The target is a plasmid stabilization protein from the Bacteroidota/Chlorobiota group.

Target sequence: MKLVLHSKASHELEDITEWYENKEPGLGADFILDFEISLQTIKRHPESGTPLTPNERRFSLSKFPYGIIYSLDIDGIIVFAIMHIKRKPDYWSSRKEI

Starting nanobody, numbered sequentially along the chain: QVQLQESGGGLVQAGGSLRLSCAAAGRTYSVLYMGWFRQAPGKEREFVGTMNRVTGTTYYADSVKGRFIISRDNAKNTVYLQMNSLKPEDTAVYYCAASPLNFTEIPENGYWGQGTQVTVSS

The two are predicted to dock like this:
Amino acid sequence: MKLVLHSKASHELEDITEWYENKEPGLGADFILDFEISLQTIKRHPESGTPLTPNERRFSLSKFPYGIIYSLDIDGIIVFAIMHIKRKPDYWSSRKEI
Amino acid sequence: QVQLQESGGGLVQAGGSLRLSCAAAGRTYSVLYMGWFRQAPGKEREFVGTMNRVTGTTYYADSVKGRFIISRDNAKNTVYLQMNSLKPEDTAVYYCAASPLNFTEIPENGYWGQGTQVTVSS
């Protein structure tokens, strides 16, 4: 099953990973591994995320206070955001435009 | 942003060896995978191999398994491609690629180097 990161989600991954790495060497690597494992779970079980809208779901990372915001369609999975738990829940909604 | 610079290409006789390098700069901690594609004249770009830079896990195309070895030096943000038992059909421009996601096909959100020529004479 194909999975694609929206460009703004890719930027969030870079920014979050850098932020953790600056806090402690190696912590950025721990974050991106948690993210990768979470993506593999979503690919195996696309329905495992909590529904947010009719088409979008959130999957919480296991070790970090972030969720993966994604949709599932005929062609695969699109990740729209890597959202901190305290952020406004709909800040990513403009990213759904084709 | 991640910038990639390949080096180490050249001319080598069949049966010989060559080592390519790909140095990454910029926000390198966000690209979990780095690897290699190649493009021979008149052909499409094809997957060679990739590495998870944190775990060291590698994936290779069948055509290069057992002959090519990807390694890393994380202190230098560099991955290497050791190419052994080279054949004329390995002649191509070799491109370094980096992505936050695993790839065995061209990654949609990937970063690319400019390529380095490898020529294997018979």

Every structure and outcome here is computed by a predictive model, and none is measured in an assay.

The first trial puts phenylalanine in place of the binder's Leu32, tryptophan in place of Asn52 and histidine in place of Glu108. Leu32, in CDR1, rests against target Ile32 and Glu36; Asn52, in CDR2, grazes target Leu33; and Glu108, in CDR3, lies against target Lys2. Predicted affinity is lower, so the starting design remains the parent, the running best on which each trial builds. The model cannot place the variant reliably. Larger rings may crowd the interface, but no mutation can be singled out.

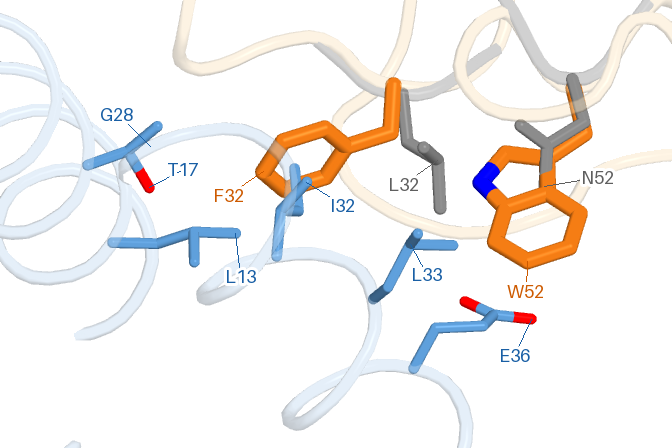
Phe32 and Trp52, laid onto the parent's pose near target Ile32, Leu33 and Glu36, with old side chains gray, new ones orange and target residues blue. Only one of the repeated predictions is pictured each time, with dashes for its possible hydrogen bonds; the text follows the consensus of the predictions, so the two can differ.

Next comes lysine in place of Arg27, a CDR1 residue that forms salt bridges with target Asp15 and Glu18. The variant comes out ahead in the prediction and becomes the parent. Lys27 keeps only the bridge to Glu18. In CDR3, Leu101 gains contact with target Glu36, while Pro100 leaves target Leu13. A positive charge still faces the acidic patch, but the contacts do not explain why lysine is preferred.

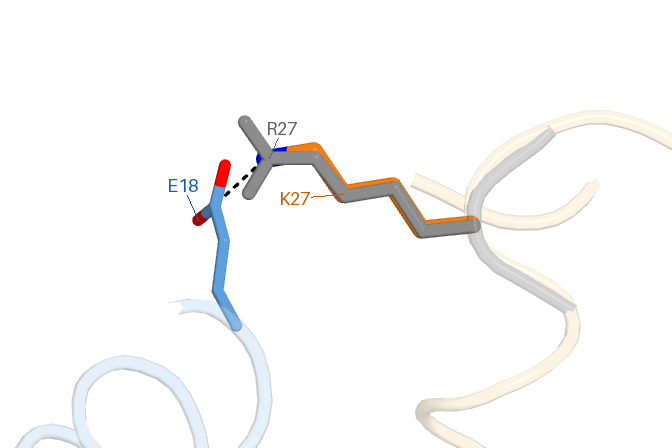
Lysine in place of Arg27 beside target Glu18, with the old binder laid onto the new pose.

The third trial combines alanine in place of Val54 with tyrosine in place of both Glu105 and Ile106. Val54, in CDR2, touches target Leu33, while neither CDR3 residue makes a lasting contact. By the model, this design is more likely to bind, and all three mutations carry forward.

Tyr105 now lies against target Leu3, Leu39 and Lys43, and Tyr106 against target Leu5. The binder's Leu101 also reaches target Leu13. Ala54 keeps the contact with Leu33, though its neighbor Thr55 no longer packs there. The rings plausibly cover nonpolar surface that was left unused, although this trial cannot divide the credit.

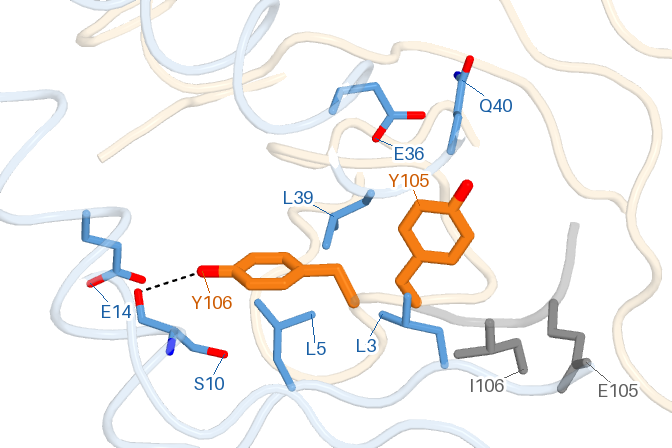
Tyr105 and Tyr106 near target Leu3, Leu5 and Leu39, with the old binder laid onto the new pose.

Tyrosine is then tried in place of Val31, a CDR1 residue with no consistent hold on the target. The mutation is expected to reduce affinity sharply and is dropped. Tyr31 makes a hydrogen bond involving the backbone with target Glu14, but the nanobody sits in a different pose. The ring probably does not fit the earlier arrangement, and a new bond need not repay that disruption.

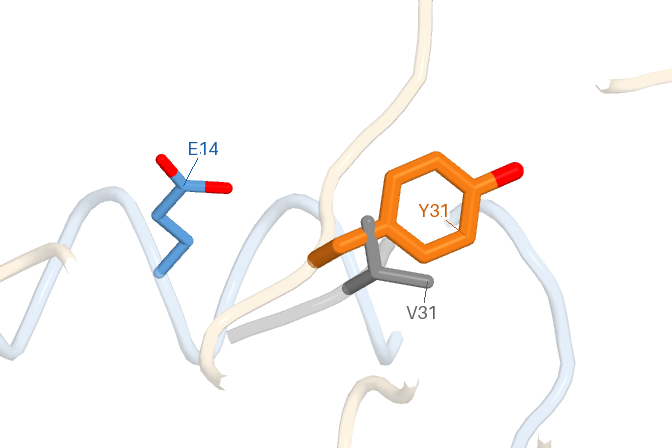
Tyrosine in place of Val31 near target Glu14, with the old binder laid onto the new pose.

The fifth trial places threonine at binder position 105, where tyrosine spans target Leu3, Leu39 and Lys43. Predicted affinity is much lower, and the parent stands. Thr105 only brushes Lys43, and the pose shifts. Threonine seems too short to cover the two leucines, which suggests that Tyr105 helps anchor the complex.

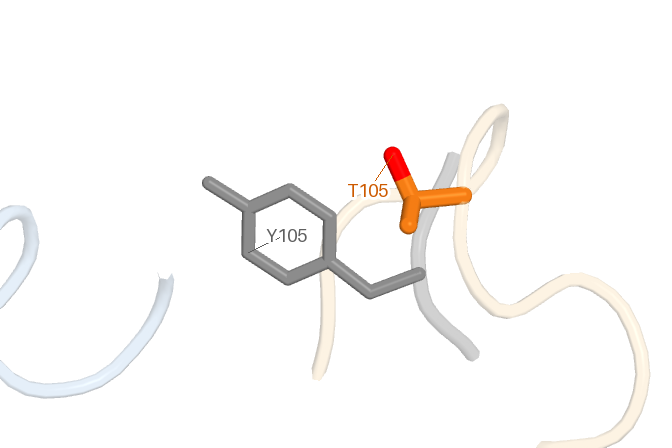
Threonine in place of Tyr105, with the old binder laid onto the new pose and no target residue close enough to draw.

In the sixth trial, the binder receives glutamate in place of Tyr29, serine in place of Thr55 and histidine in place of Tyr105. Tyr29, in CDR1, leans on target Thr17 and Glu21, Thr55 skims target Leu33, and Tyr105 covers the patch around target Leu39. The variant falls far behind in the prediction and is set aside. No dependable pose emerges. Glu29 could be repelled by target Glu18 and Glu21, and histidine offers less nonpolar surface than tyrosine, but their effects cannot be separated.

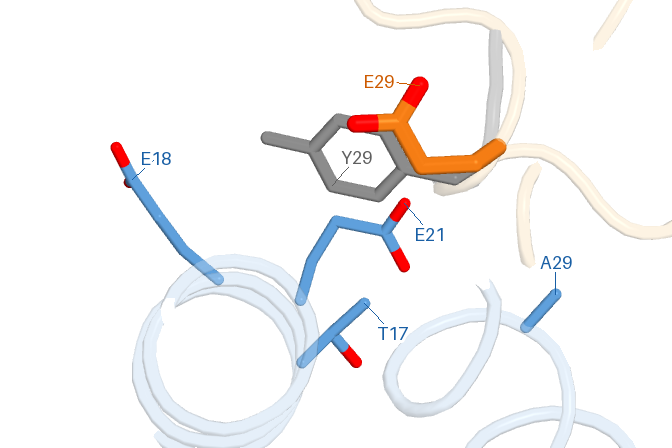
Glutamate in place of Tyr29, laid onto the parent's pose near target Thr17, Glu18 and Glu21.

The seventh trial uses glutamine in place of Tyr106, the CDR3 residue resting on target Leu5. The result is superior by the score and becomes the parent. Gln106 keeps the Leu5 contact and adds a hydrogen bond to target Ser10. Next door, the backbone of Tyr105 now hydrogen-bonds with the backbone of Leu5, which lies in a strand. Glutamine probably suits this mixed surface because its methylenes can pack while its amide reaches a polar partner, and its slimmer shape may let the backbones meet.

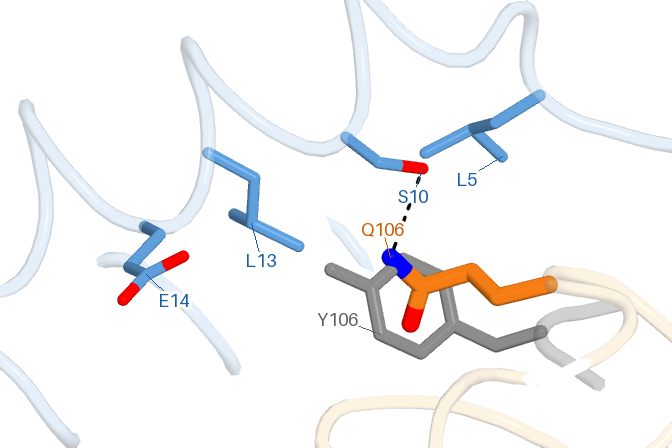
Glutamine in place of Tyr106 beside target Leu5, Ser10, Leu13 and Glu14.

The next variant has asparagine in place of Leu32, leucine in place of Thr55 and asparagine in place of Gln106. In the parent, Leu32 nestles against target Ile32, Leu33 and Glu36, Thr55 hardly meets Leu33, and Gln106 engages target Leu5 and Ser10. The model finds the variant far less likely to bind, so none of these is kept.

Asn32 still touches Ile32 and hydrogen-bonds to Glu36, while Leu55 meets Leu33 and the binder's Ala54 loses it. Asn106 has no stable partner, and the backbone bond from Tyr105 to Leu5 disappears. The binder's Tyr29 and Pro100 pick up target Glu18 and Leu13, respectively. A shortened reach at 106 and weaker nonpolar packing at 32 may together outweigh the additions.

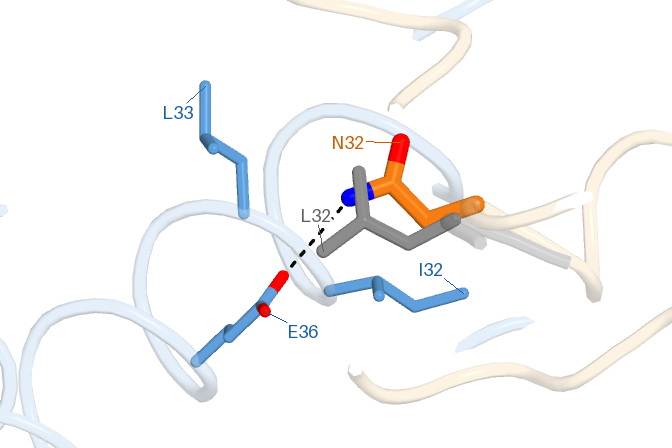
Asparagine in place of the binder's Leu32, next to target Ile32, Leu33 and Glu36.

The ninth trial introduces threonine in place of Leu32, valine in place of Tyr33 and proline in place of Tyr105. Leu32 sits on the target helix around Ile32, its CDR1 neighbor Tyr33 packs and hydrogen-bonds with target Glu36, and Tyr105 supplies both ring and backbone contacts. This combination is far inferior by the score and is discarded. The model settles on no trustworthy pose. All three side chains shrink, valine lacks a hydroxyl, and proline has no backbone NH to donate, so several losses may add up.

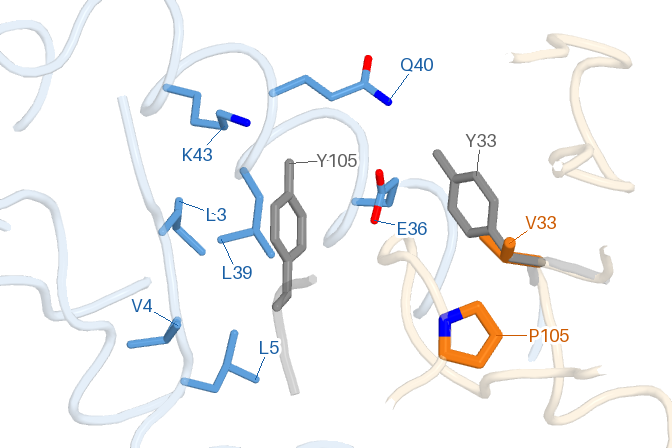
Pro105 and Val33, laid onto the parent's pose near target Leu3, Leu5, Glu36 and Leu39.

Valine in place of Tyr105 follows, changing only the binder residue that covers target Leu3, Leu39 and Lys43 and bonds to the Leu5 backbone. Predicted affinity drops, and tyrosine stays. Val105 makes only glancing contact with target Leu3, Val4 and Leu5. Being nonpolar is apparently not enough here: the side chain must also reach from the strand to the helix.

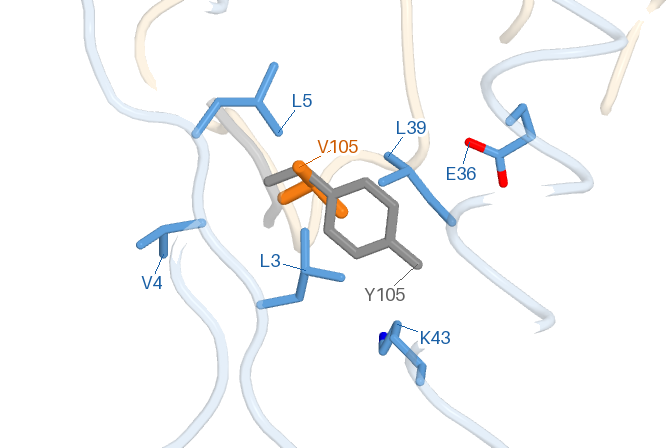
Valine in place of Tyr105 near target Leu3, Val4, Leu5 and Leu39.

The eleventh trial brings glutamine in place of Lys27, histidine in place of Tyr29 and tyrosine in place of Leu101. Lys27 pairs with target Glu18, Tyr29 rests on target Thr17 and Glu21, and Leu101 fits among target Leu5, Leu13, Phe35 and Glu36. Together the mutations are expected to reduce affinity greatly, and the parent is unchanged. The variant's placement is too uncertain to read contacts from. Removing the charge, altering the ring at 29 and crowding the pocket around 101 could each contribute.

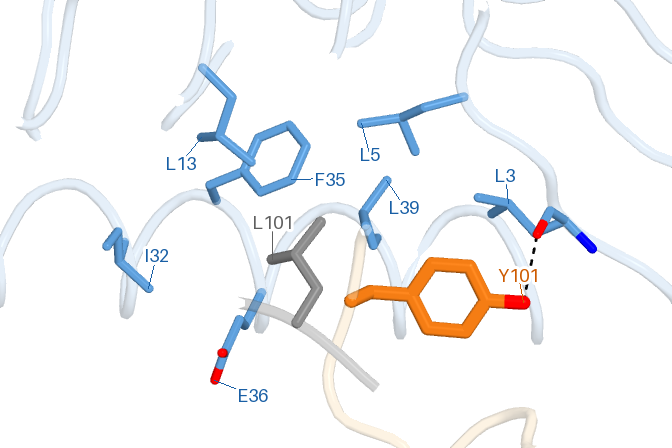
Tyrosine in place of Leu101 among target Leu5, Leu13, Phe35 and Glu36.

Asparagine then goes in place of Ser30, a CDR1 residue that only lightly touches target Thr17 and Ile32. The design comes out far behind in the prediction and is not kept. Asn30 touches the same residues just as lightly. Farther away, the binder's Leu101 gains target Leu39 and Tyr105 loses target Lys43. These small changes do not explain so large a drop, though extra bulk may alter how the loop sits.

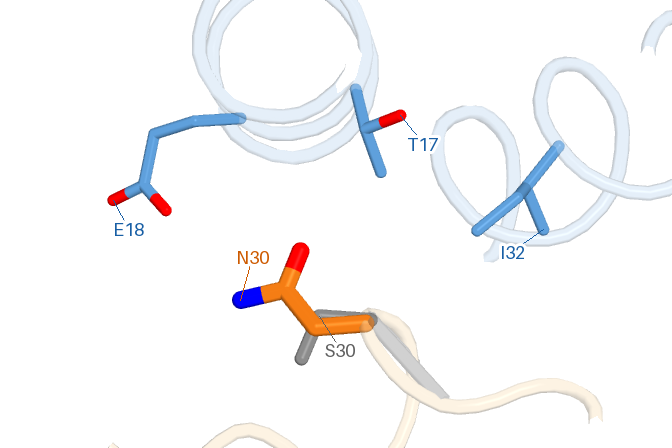
Asparagine in place of Ser30 near target Thr17, Glu18 and Ile32.

The thirteenth trial tests serine alone in place of the binder's Leu32, which contacts target Ile32, Leu33 and Glu36. By the model, binding is much less likely, so leucine remains. Ser32 scarcely reaches Ile32; the binder's Ala54 also slips off Leu33, and Tyr105 off target Lys43. Leucine's nonpolar bulk appears to steady the wider interface, consistent with the earlier combinations carrying asparagine or threonine here.

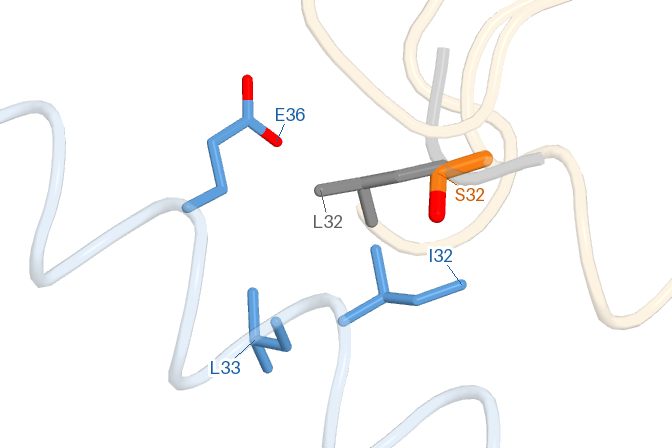
Serine in place of the binder's Leu32 beside target Ile32, Leu33 and Glu36.

Aspartate is tried in place of Tyr105, whose ring lies over target Leu3, Leu39 and Lys43. The variant is inferior by the score and is left aside. Asp105 forms a salt bridge with Lys43 but also sits close to the negative charge of target Glu36, while the binder's Leu101 gains Leu39. The ion pair probably cannot offset both that repulsion and the loss of the ring's packing and the backbone bond.

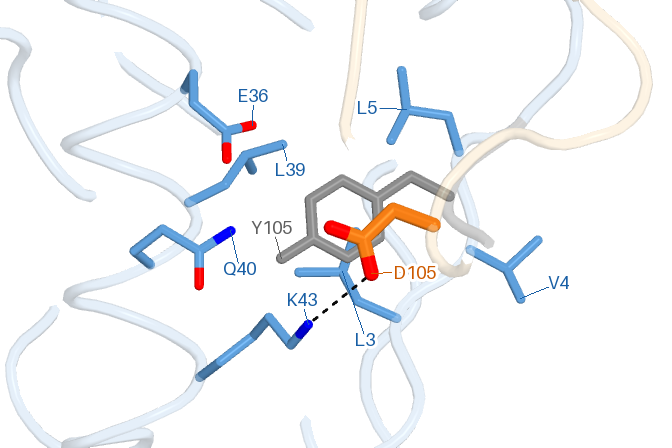
Aspartate in place of Tyr105 near target Glu36, Leu39 and Lys43.

The fifteenth trial puts glutamine in place of the same Tyr105, with its ring contacts and its backbone bond to target Leu5. Predicted affinity falls steeply, and the parent is retained. Gln105 finds no lasting contact. The binder's Leu101 trades target Leu13 and Glu36 for Leu39, and Gln106 no longer packs against Leu5. Length without a broad ring seems insufficient to hold CDR3 in position.

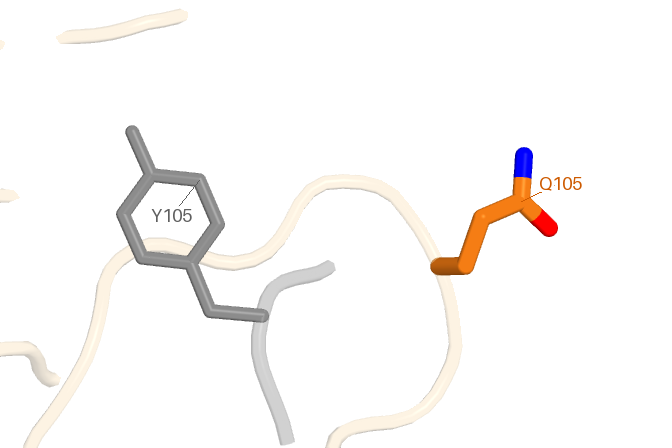
Glutamine in place of Tyr105, with the old binder laid onto the new pose and no target residue close enough to draw.

Valine is placed at binder position 30, where serine grazes target Thr17 and Ile32. This design is far less likely to bind, by the model, and serine stays. Val30 makes the same faint contacts. The binder's Tyr29 moves from target Thr17 to Glu18, Leu101 gains target Leu39, and Tyr105 loses target Lys43. Since polar asparagine and nonpolar valine both fare badly, size or loop conformation may matter here, though the contacts leave the cause open.

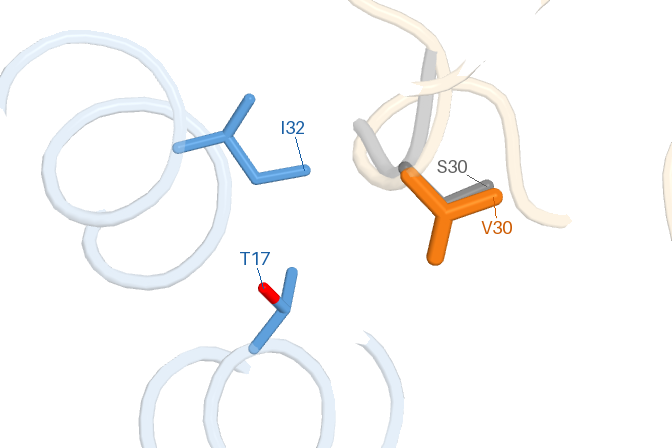
Valine in place of Ser30 near target Thr17 and Ile32.

The best design overall comes from the seventh trial and carries Lys27, Ala54, Tyr105 and Gln106. Its predicted affinity is far higher than the starting nanobody's, and its interface is modelled with confidence.

Final sequence: QVQLQESGGGLVQAGGSLRLSCAAAGKTYSVLYMGWFRQAPGKEREFVGTMNRATGTTYYADSVKGRFIISRDNAKNTVYLQMNSLKPEDTAVYYCAASPLNFTYQPENGYWGQGTQVTVSS

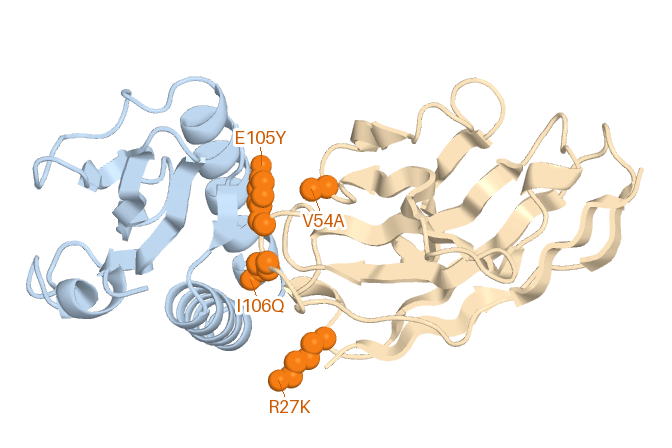
The whole final complex, with the target pale blue, the binder pale orange and the side chains that differ from the start as orange spheres.

Against this target, the predictions favor a CDR3 that covers the nonpolar surface between strand and helices. Binder position 105 wants a broad ring such as tyrosine over target Leu3, Leu39 and Lys43, with its backbone bonded to Leu5. Position 106 favors glutamine, which reaches both target Leu5 and Ser10. Leucine at 101 fits among target Leu5, Leu13 and Phe35, though it is never varied alone.

In CDR1, the predictions favor leucine at 32 against target Ile32 and Leu33, and lysine at 27 facing target Glu18. The best design also keeps Tyr29 on target Thr17 and Glu21, Tyr33 bonded to target Glu36, and CDR2's Ala54 on target Leu33, although their separate contributions are untested. The model disfavors small or polar replacements for the binder's Leu32 and Tyr105, an acidic side chain at 105, and added bulk at 30 or 31, where even residues that hardly touch the target seem to have little freedom to change.